# Substitutions in a nanobody designed against a Bacteroidales NYN domain-containing protein

The target was an NYN domain-containing protein from Bacteroidales.

Target sequence: MNTENKSIGLFIDGGYFAKINESLEEQLSLNIEISPFFKFIREEIAREHDIPLNACYITESHYFRGRYRVNDANNKHLLFSERKFEDSLIENDVIFHYKHLREIQKQGSLTVIEKGIDVWFALEAYELSLFRKFDYVVLITGDADHEMLIKKLKALKIHVILLTWDLSSESSTAKLLREEACTHLELGEYMKEDKELLKKICRSK

Starting nanobody, numbered sequentially along the chain: DVQLQASGGGSVQAGGSLRLSCVASQNVLNSKVAGWYRQVPGSQRERVALIWNDIELYAGSVEGRFTISRDNAKNSIYLQMNNLKPEDSAVYYCRAYSKRVYWGQGTQVTVSS

The predicted pose of the binder on its target:
């Protein structure tokens, strides 16, 4: 019996992901459950690539957030949801990358780059992937500026999965980004074929 | 000015059935989020049933007993309520989300033991 372990690196654009959770609350009165969501990601990669589930793991998860949690949230629901959301990430061993005190204390200081969080996201995702040698990288972002990151990760022989969730009837994910990824996992489209997924990864607010 | 008009409430005995209807004055029920909430005096409105992208979401307390449906041609949604229980007594509101939230006027449902 030949079992080969496969590692997944998960990289979350925190601004993008926070908007998804905000839309879930506003539109559907739902919240994402992080543990079932990560379980789905692992299971889907294992299924799509014919990997035994006990040989397929998310070995590192990284969350990147700028200081756009402004001094005061203009929306009280966003502030409350953000705290609960961050706690659930911590419970799932997610490594946080903030520009401020948490970044300095945890990962060694990276100087804030003038283009802000998206350039920093790309640099860290590439560097970690180079040293960790992930078999799969999941990027949770919709920002077209990450096309080059995907190209660079592919040059490392990594299978890059772009994970998006467009909660409107119209796609907003940049075409170049979708076309560059090895796999585009759009949860809205996925849920048209698997109608139980929403209930598996979300809980009533 | 968008108006959602809910109807179909009334009084029934436990175990009975009712069918609620909601008609919109503009096209806000079709390809968007639409559904039903209910409210007991002194409590917040709670989600009963919603439709999003052909996915039906039900509160656990009503799953298997209530069925939501949408008729795009009539700009309407419906809630078929079967095997009603006294705990289902509430004011029922239809709700649409299309760039913002729209609420209908409530319709009273009363279930007697």

All structures and outcomes were computed, and none was confirmed by experiment.

## D54N and Y97E

The D54N/Y97E variant's predicted engagement with the target fell far below that of the starting design. In the binder, Tyr97 of CDR3 had hydrogen-bonded to target Glu26 and rested against Glu26 and Gln27, whereas Asp54 of CDR2 had only grazed target Lys195. The variant could not be placed reliably. Repulsion between the new glutamate and target Glu26 was a plausible cause, although D54N may have contributed.

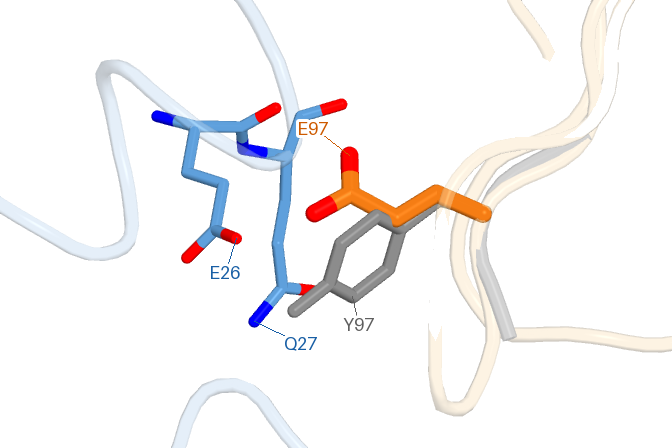
Y97E laid onto the earlier pose, with the old side chain gray, the new one orange, and target Glu26 and Gln27 blue. Only one of the repeated predictions is pictured each time, with dashes for its possible hydrogen bonds; the description keeps to bonds found in a majority of the models.

## I55R and L57P

Variant I55R/L57P showed a large loss in predicted affinity and had no dependable binding position. In CDR2, Ile55 had lain against target Met191, Lys195 and Leu198, and binder Leu57 against target Leu198 and Lys199. Arginine brought charge to a largely nonpolar contact, and proline may have distorted the backbone.

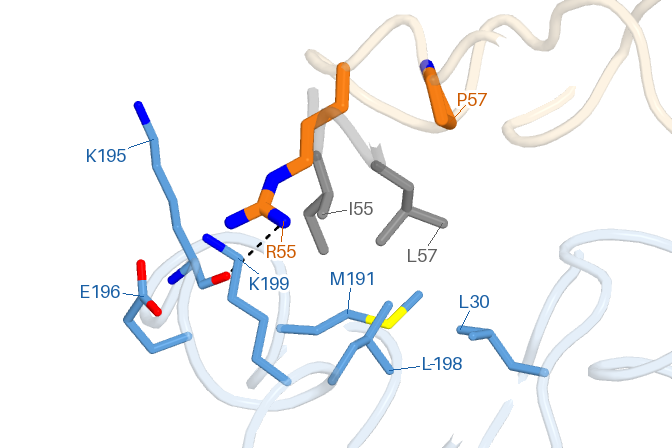
I55R and L57P with target residues including Met191, Lys195, Leu198 and Lys199.

## E56R and Y97L

E56R with Y97L yielded a binder expected to grip the target far less firmly than the starting design. Glu56 of CDR2 had been just within reach of target Lys199, so reversing its charge may have caused repulsion. Leucine could not reproduce the hydrogen bond from binder Tyr97 to target Glu26. No reliable complex emerged to distinguish these explanations.

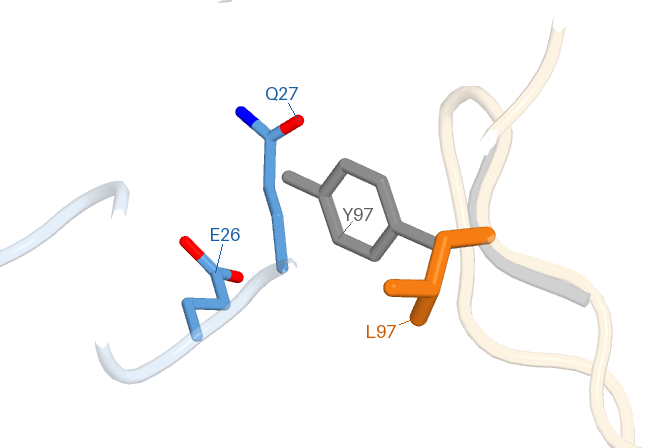
Y97L superimposed on the earlier pose beside target Glu26 and Gln27.

## V33D and L50I

Together, V33D and L50I greatly weakened the modelled interaction, leaving the binder's placement uncertain. Val33 of CDR1 and Leu50 of CDR2 had both met target Leu28, with the valine also touching target Gln27. Aspartate is costly to bury against a leucine, and isoleucine, although still hydrophobic, branches closer to the backbone and may have fitted poorly.

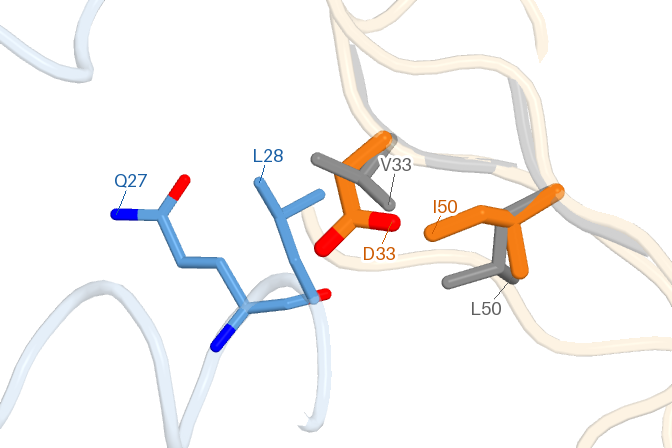
V33D and L50I laid onto the earlier pose near target Gln27 and Leu28.

## L50V and L57Q

The L50V/L57Q variant's predicted engagement faded sharply, and no trustworthy arrangement was found. Binder Leu50 had contacted target Leu28, and binder Leu57 had contacted target Leu198 and Lys199. Shortening one leucine and making the other polar probably eroded hydrophobic packing on both helical stretches of the target.

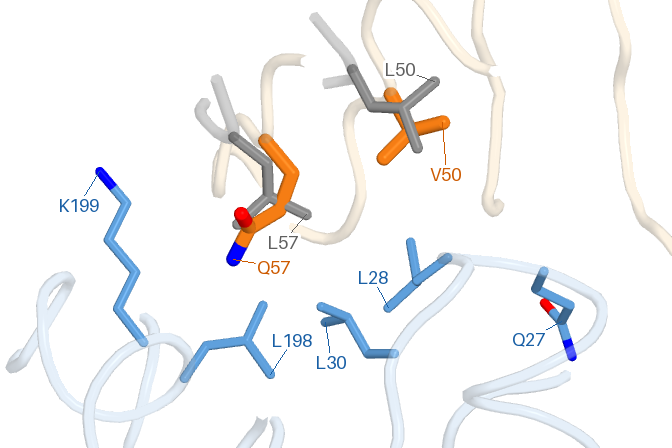
L50V and L57Q with target Gln27, Leu28, Leu30, Leu198 and Lys199.

## L50V and Y97R

Variant L50V/Y97R registered a large loss in computed affinity. Arginine at binder position 97 could in principle have paired with target Glu26, but no convincing complex supported this. Any attraction apparently failed to offset the missing tyrosine ring, the shorter reach of binder Val50 toward target Leu28, or both.

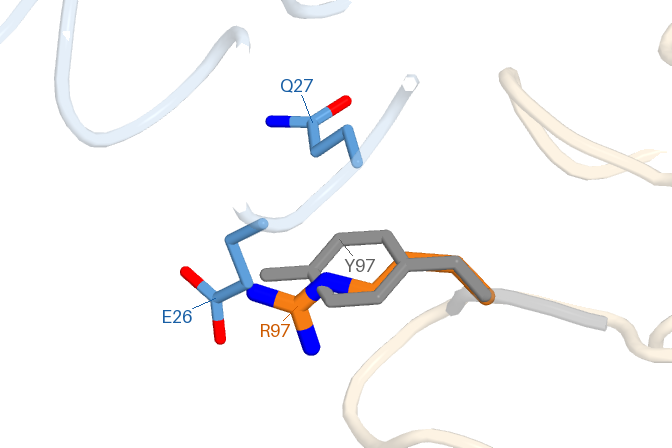
Y97R overlaid on the earlier pose next to target Glu26 and Gln27.

## W52V and Y97T

W52V with Y97T gave a binder predicted to hold the target far less firmly, in no well-defined orientation. Trp52 of CDR2 had spanned a hydrophobic patch formed by target Leu28, Leu167, Met191 and Leu198. Valine was probably too small to cover it, and threonine too short to replace binder Tyr97 against target Glu26 and Gln27. The starting nanobody remained the best design so far.

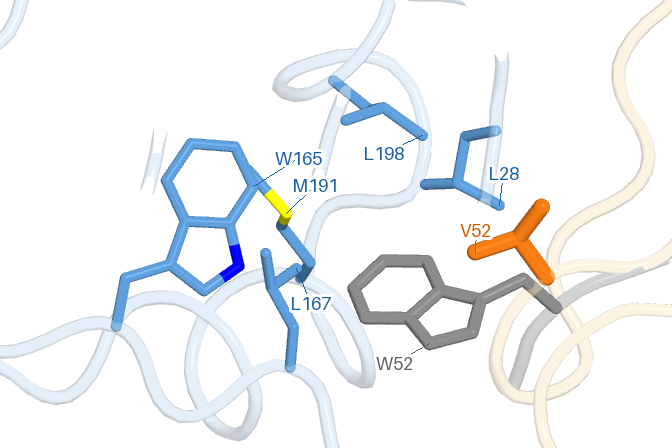
W52V laid onto the earlier pose among target Leu28, Trp165, Leu167, Met191 and Leu198.

## N53L and V101N

The combined effect of N53L and V101N was to strengthen the predicted interaction. Neither Asn53 of CDR2 nor Val101 of CDR3 had made a consistent contact. Afterward, binder Leu53 brushed target Gly188 and Lys192, binder Asn101 just reached target Glu26, and binder Arg95 gained packing against target Gln27. Leucine may have suited the hydrocarbon stem of the lysine, and asparagine the acidic glutamate, but their contributions could not be separated. Both were carried forward.

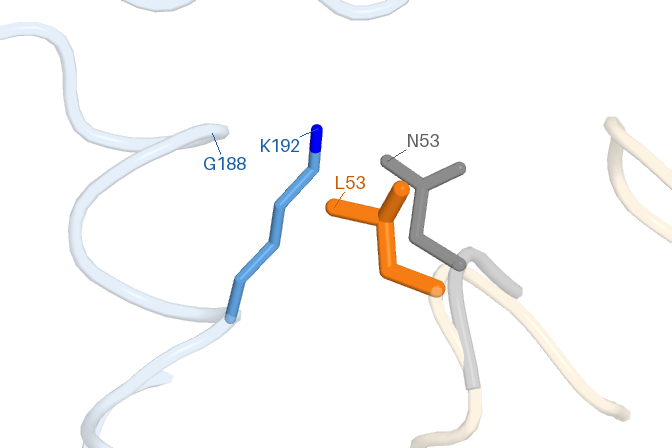
N53L beside target Gly188 and Lys192.

## L57Y and Y97K

The L57Y/Y97K variant's modelled engagement declined relative to the best design so far. Binder Lys97 formed a salt bridge with target Glu26 but lacked the tyrosine's packing, while binder Tyr57 kept target Leu28 and Leu198 and lost Lys199. Binder Trp52 gained contact with target Ser23, Leu24 and Gln27. However, binder Val33 left target Leu28, and framework Tyr37 and Arg47 lost their hydrogen bonds to target Ser29 and Ser204, respectively. The interface appeared to have shifted at a cost that the salt bridge did not repay.

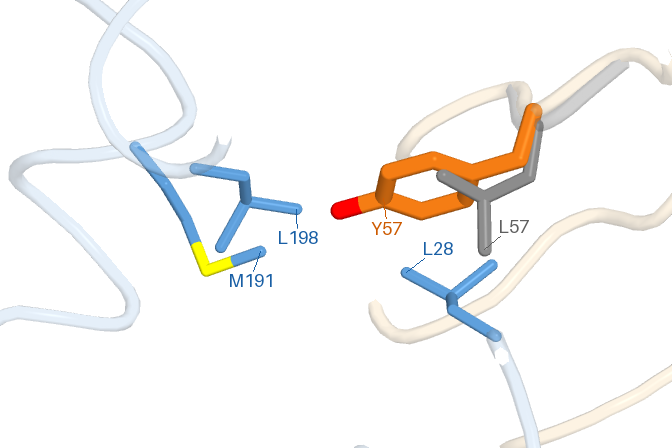
L57Y near target Leu28, Met191 and Leu198, with the old binder laid onto the new pose.

## L53D and Y97H

Variant L53D/Y97H showed a steep loss in predicted affinity and could not be positioned with confidence. Aspartate removed the nonpolar side chain that binder Leu53 had offered target Gly188 and Lys192, and any attraction to that lysine seemed insufficient. Histidine retained a ring at binder position 97 but lacked tyrosine's reach toward target Glu26.

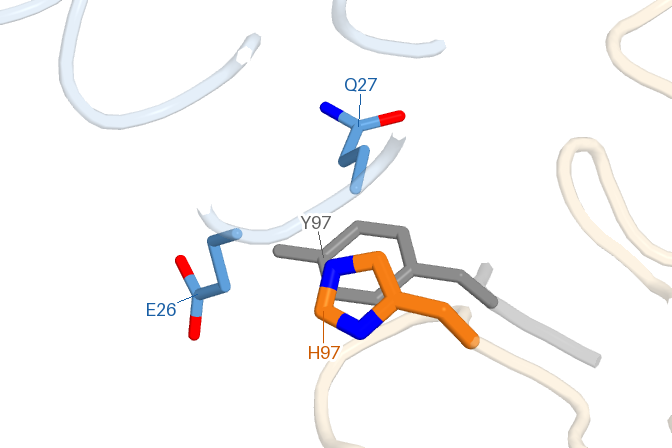
Y97H with target Glu26 and Gln27.

## D54F and Y97Q

D54F with Y97Q produced a binder expected to grip far less firmly than the best design so far, and its contacts were unresolved. Phenylalanine removed the binder's negative charge near target Lys195 and may have left a hydrophobic ring exposed. Glutamine could still form hydrogen bonds, but offered no aromatic face to target Glu26 and Gln27.

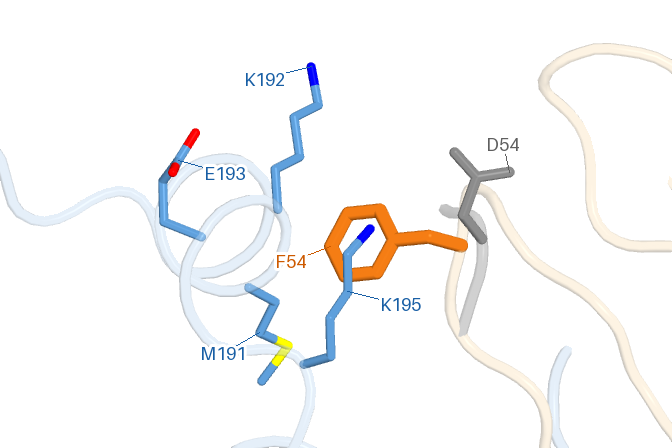
D54F superimposed on the earlier pose near target Met191, Lys192, Glu193 and Lys195.

## V33P and W52Y

Together, V33P and W52Y strengthened the computed interaction. Binder Tyr52 kept the tryptophan's contacts with target Leu28, Leu167 and Leu198, lost Met191, and replaced packing against Trp165 with a hydrogen bond. Binder Pro33 retained target Leu28 but not Gln27. Elsewhere, binder Glu56 gained a backbone hydrogen bond with target Lys199, and binder Leu57 parted from target Leu28. The added polar bonds may have outweighed the reduced packing, and both substitutions were kept.

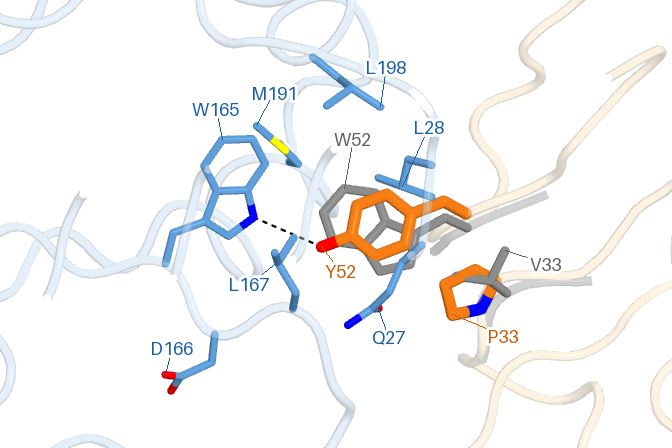
V33P and W52Y with target residues including Leu28, Trp165, Leu167 and Leu198.

## S31Y and Y52E

The S31Y/Y52E variant's predicted engagement dropped steeply, with no reliable bound structure. Glutamate put a charge where binder Tyr52 had met target Leu28, Leu167 and Leu198, a likely mismatch. Ser31 of CDR1 had only skimmed target Ser169, although a bulky tyrosine there could also have interfered.

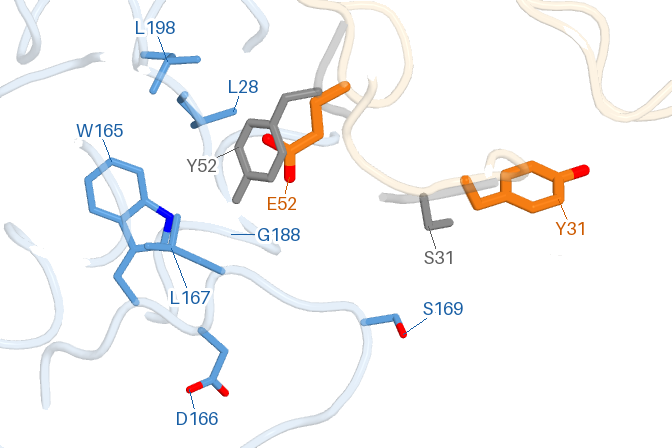
S31Y and Y52E laid onto the earlier pose, with target residues including Leu28, Leu167, Ser169 and Leu198.

## L53V and R95L

Variant L53V/R95L gave a large loss in modelled affinity and an uncertain placement. Arg95 of CDR3 had hydrogen-bonded to the backbone of target Glu26 and Gln27, which a leucine side chain cannot do. Binder Leu53 by then sat against target Gly188 and Lys192, so shortening it to valine may have added to the loss.

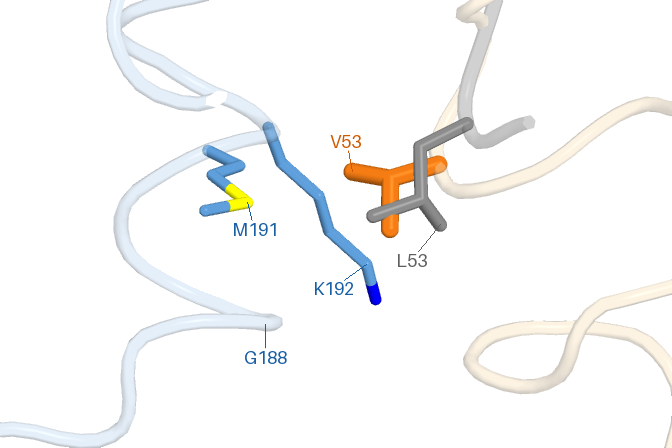
L53V beside target Gly188, Met191 and Lys192.

## L53I and Y97F

L53I with Y97F yielded a binder predicted to grip less firmly than the best design so far. Binder Ile53 preserved contact with target Gly188 and Lys192. Binder Phe97 stayed against target Gln27 but lost both the hydrogen bond and the packing with Glu26. Binder Arg47 also lost its hydrogen bonds to target Ser204 and the Leu28 backbone, and binder Tyr52 left target Leu198, although binder Leu57 regained target Leu28. These changes suggested a role for the hydroxyl of Tyr97, without isolating it from L53I.

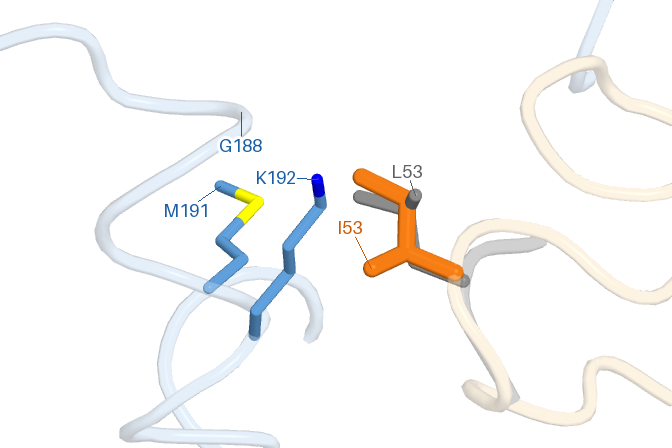
L53I beside target Gly188, Met191 and Lys192.

## A34V and S98V

The joint effect of A34V in CDR1 and S98V in CDR3 was a stronger predicted interaction. Neither position touched the target consistently before or after, and the only new contact was between framework Arg47 and target Ser29. The contacts thus explained little, although the valines may have steadied neighboring binder residues. Both were carried forward.

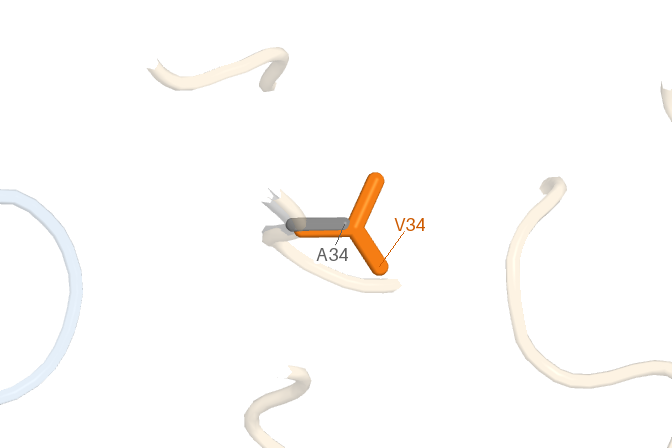
A34V, with no target residue near enough to be drawn.

## K32Y and L50F

The K32Y/L50F variant's computed engagement fell far below that of the best design so far. In CDR1, Tyr32 lost the lysine's glancing contact with target Ser168 and Ser169. Binder Phe50 still met target Leu28, but binder Arg47 no longer rested against target Ser29. The ring may have fitted less well than leucine, though these modest changes did not account for so large a loss.

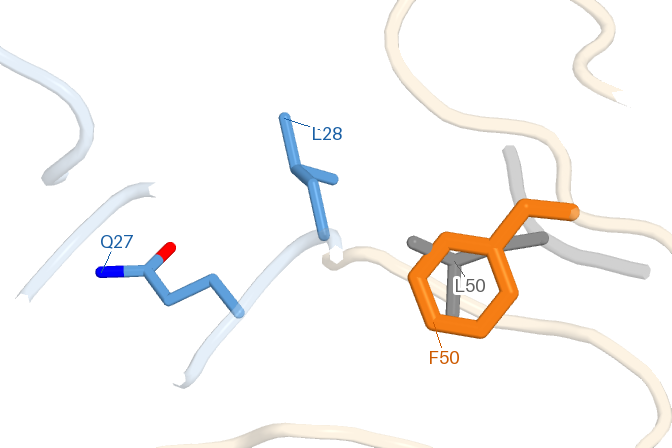
L50F with target Gln27 and Leu28.

## L50Y and Y97S

Variant L50Y/Y97S showed a large loss in predicted affinity, and no dependable complex was obtained. Tyrosine placed a larger, more polar group where binder Leu50 had met target Leu28. Serine kept a hydroxyl at binder position 97, but was probably too short to present it to target Glu26. Neither substitution was retained.

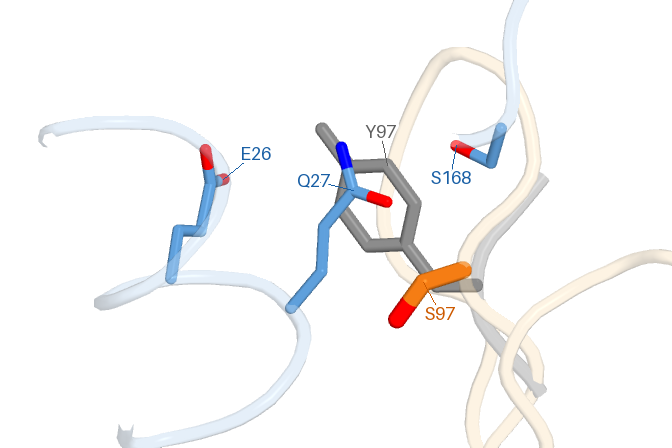
Y97S with target Glu26, Gln27 and Ser168.

## The final design and what the target favored

The best design overall combined V33P, A34V, W52Y, N53L, S98V and V101N. It was predicted to bind far better than the starting nanobody, and its interface was modelled with confidence.

Final sequence: DVQLQASGGGSVQAGGSLRLSCVASQNVLNSKPVGWYRQVPGSQRERVALIYLDIELYAGSVEGRFTISRDNAKNSIYLQMNNLKPEDSAVYYCRAYVKRNYWGQGTQVTVSS

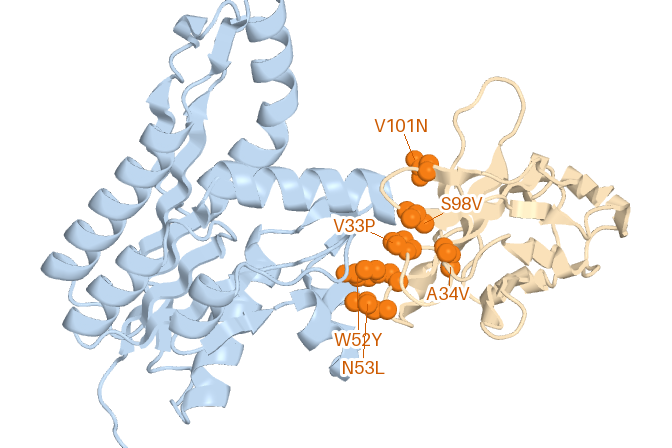
The whole final complex, with the target pale blue, the binder pale orange and the substituted side chains as orange spheres.

The predictions favored a largely hydrophobic binding face. In the final complex, binder Pro33, Leu50 and Tyr52 gathered around target Leu28, with the tyrosine also reaching target Leu167 and Met191. This region appeared to suit a compact nonpolar residue at position 33, leucine at 50 and an aromatic ring at 52. Aliphatic side chains were favored nearby, where binder Leu53, Ile55 and Leu57 together covered target Leu30, Met191, Lys192, Lys195, Leu198 and Lys199.

The favored polar contacts came from long side chains. Binder Tyr97 supplied a ring against target Glu26 and Gln27 and a hydrogen bond to Glu26, while binder Arg95 bonded to their backbone. Framework Arg47 bonded to target Ser204 and the Leu28 backbone. Valines at binder positions 34 and 98 and asparagine at 101 accompanied gains with little or no direct contact.

The predictions disfavored variants with charged residues at binder positions 33, 52, 53 or 55, a small residue at 52, or any tested replacement of Leu50, Leu57, Arg95 or Tyr97, even a conservative one. Because every trial paired two substitutions, these preferences for individual positions remained inferences.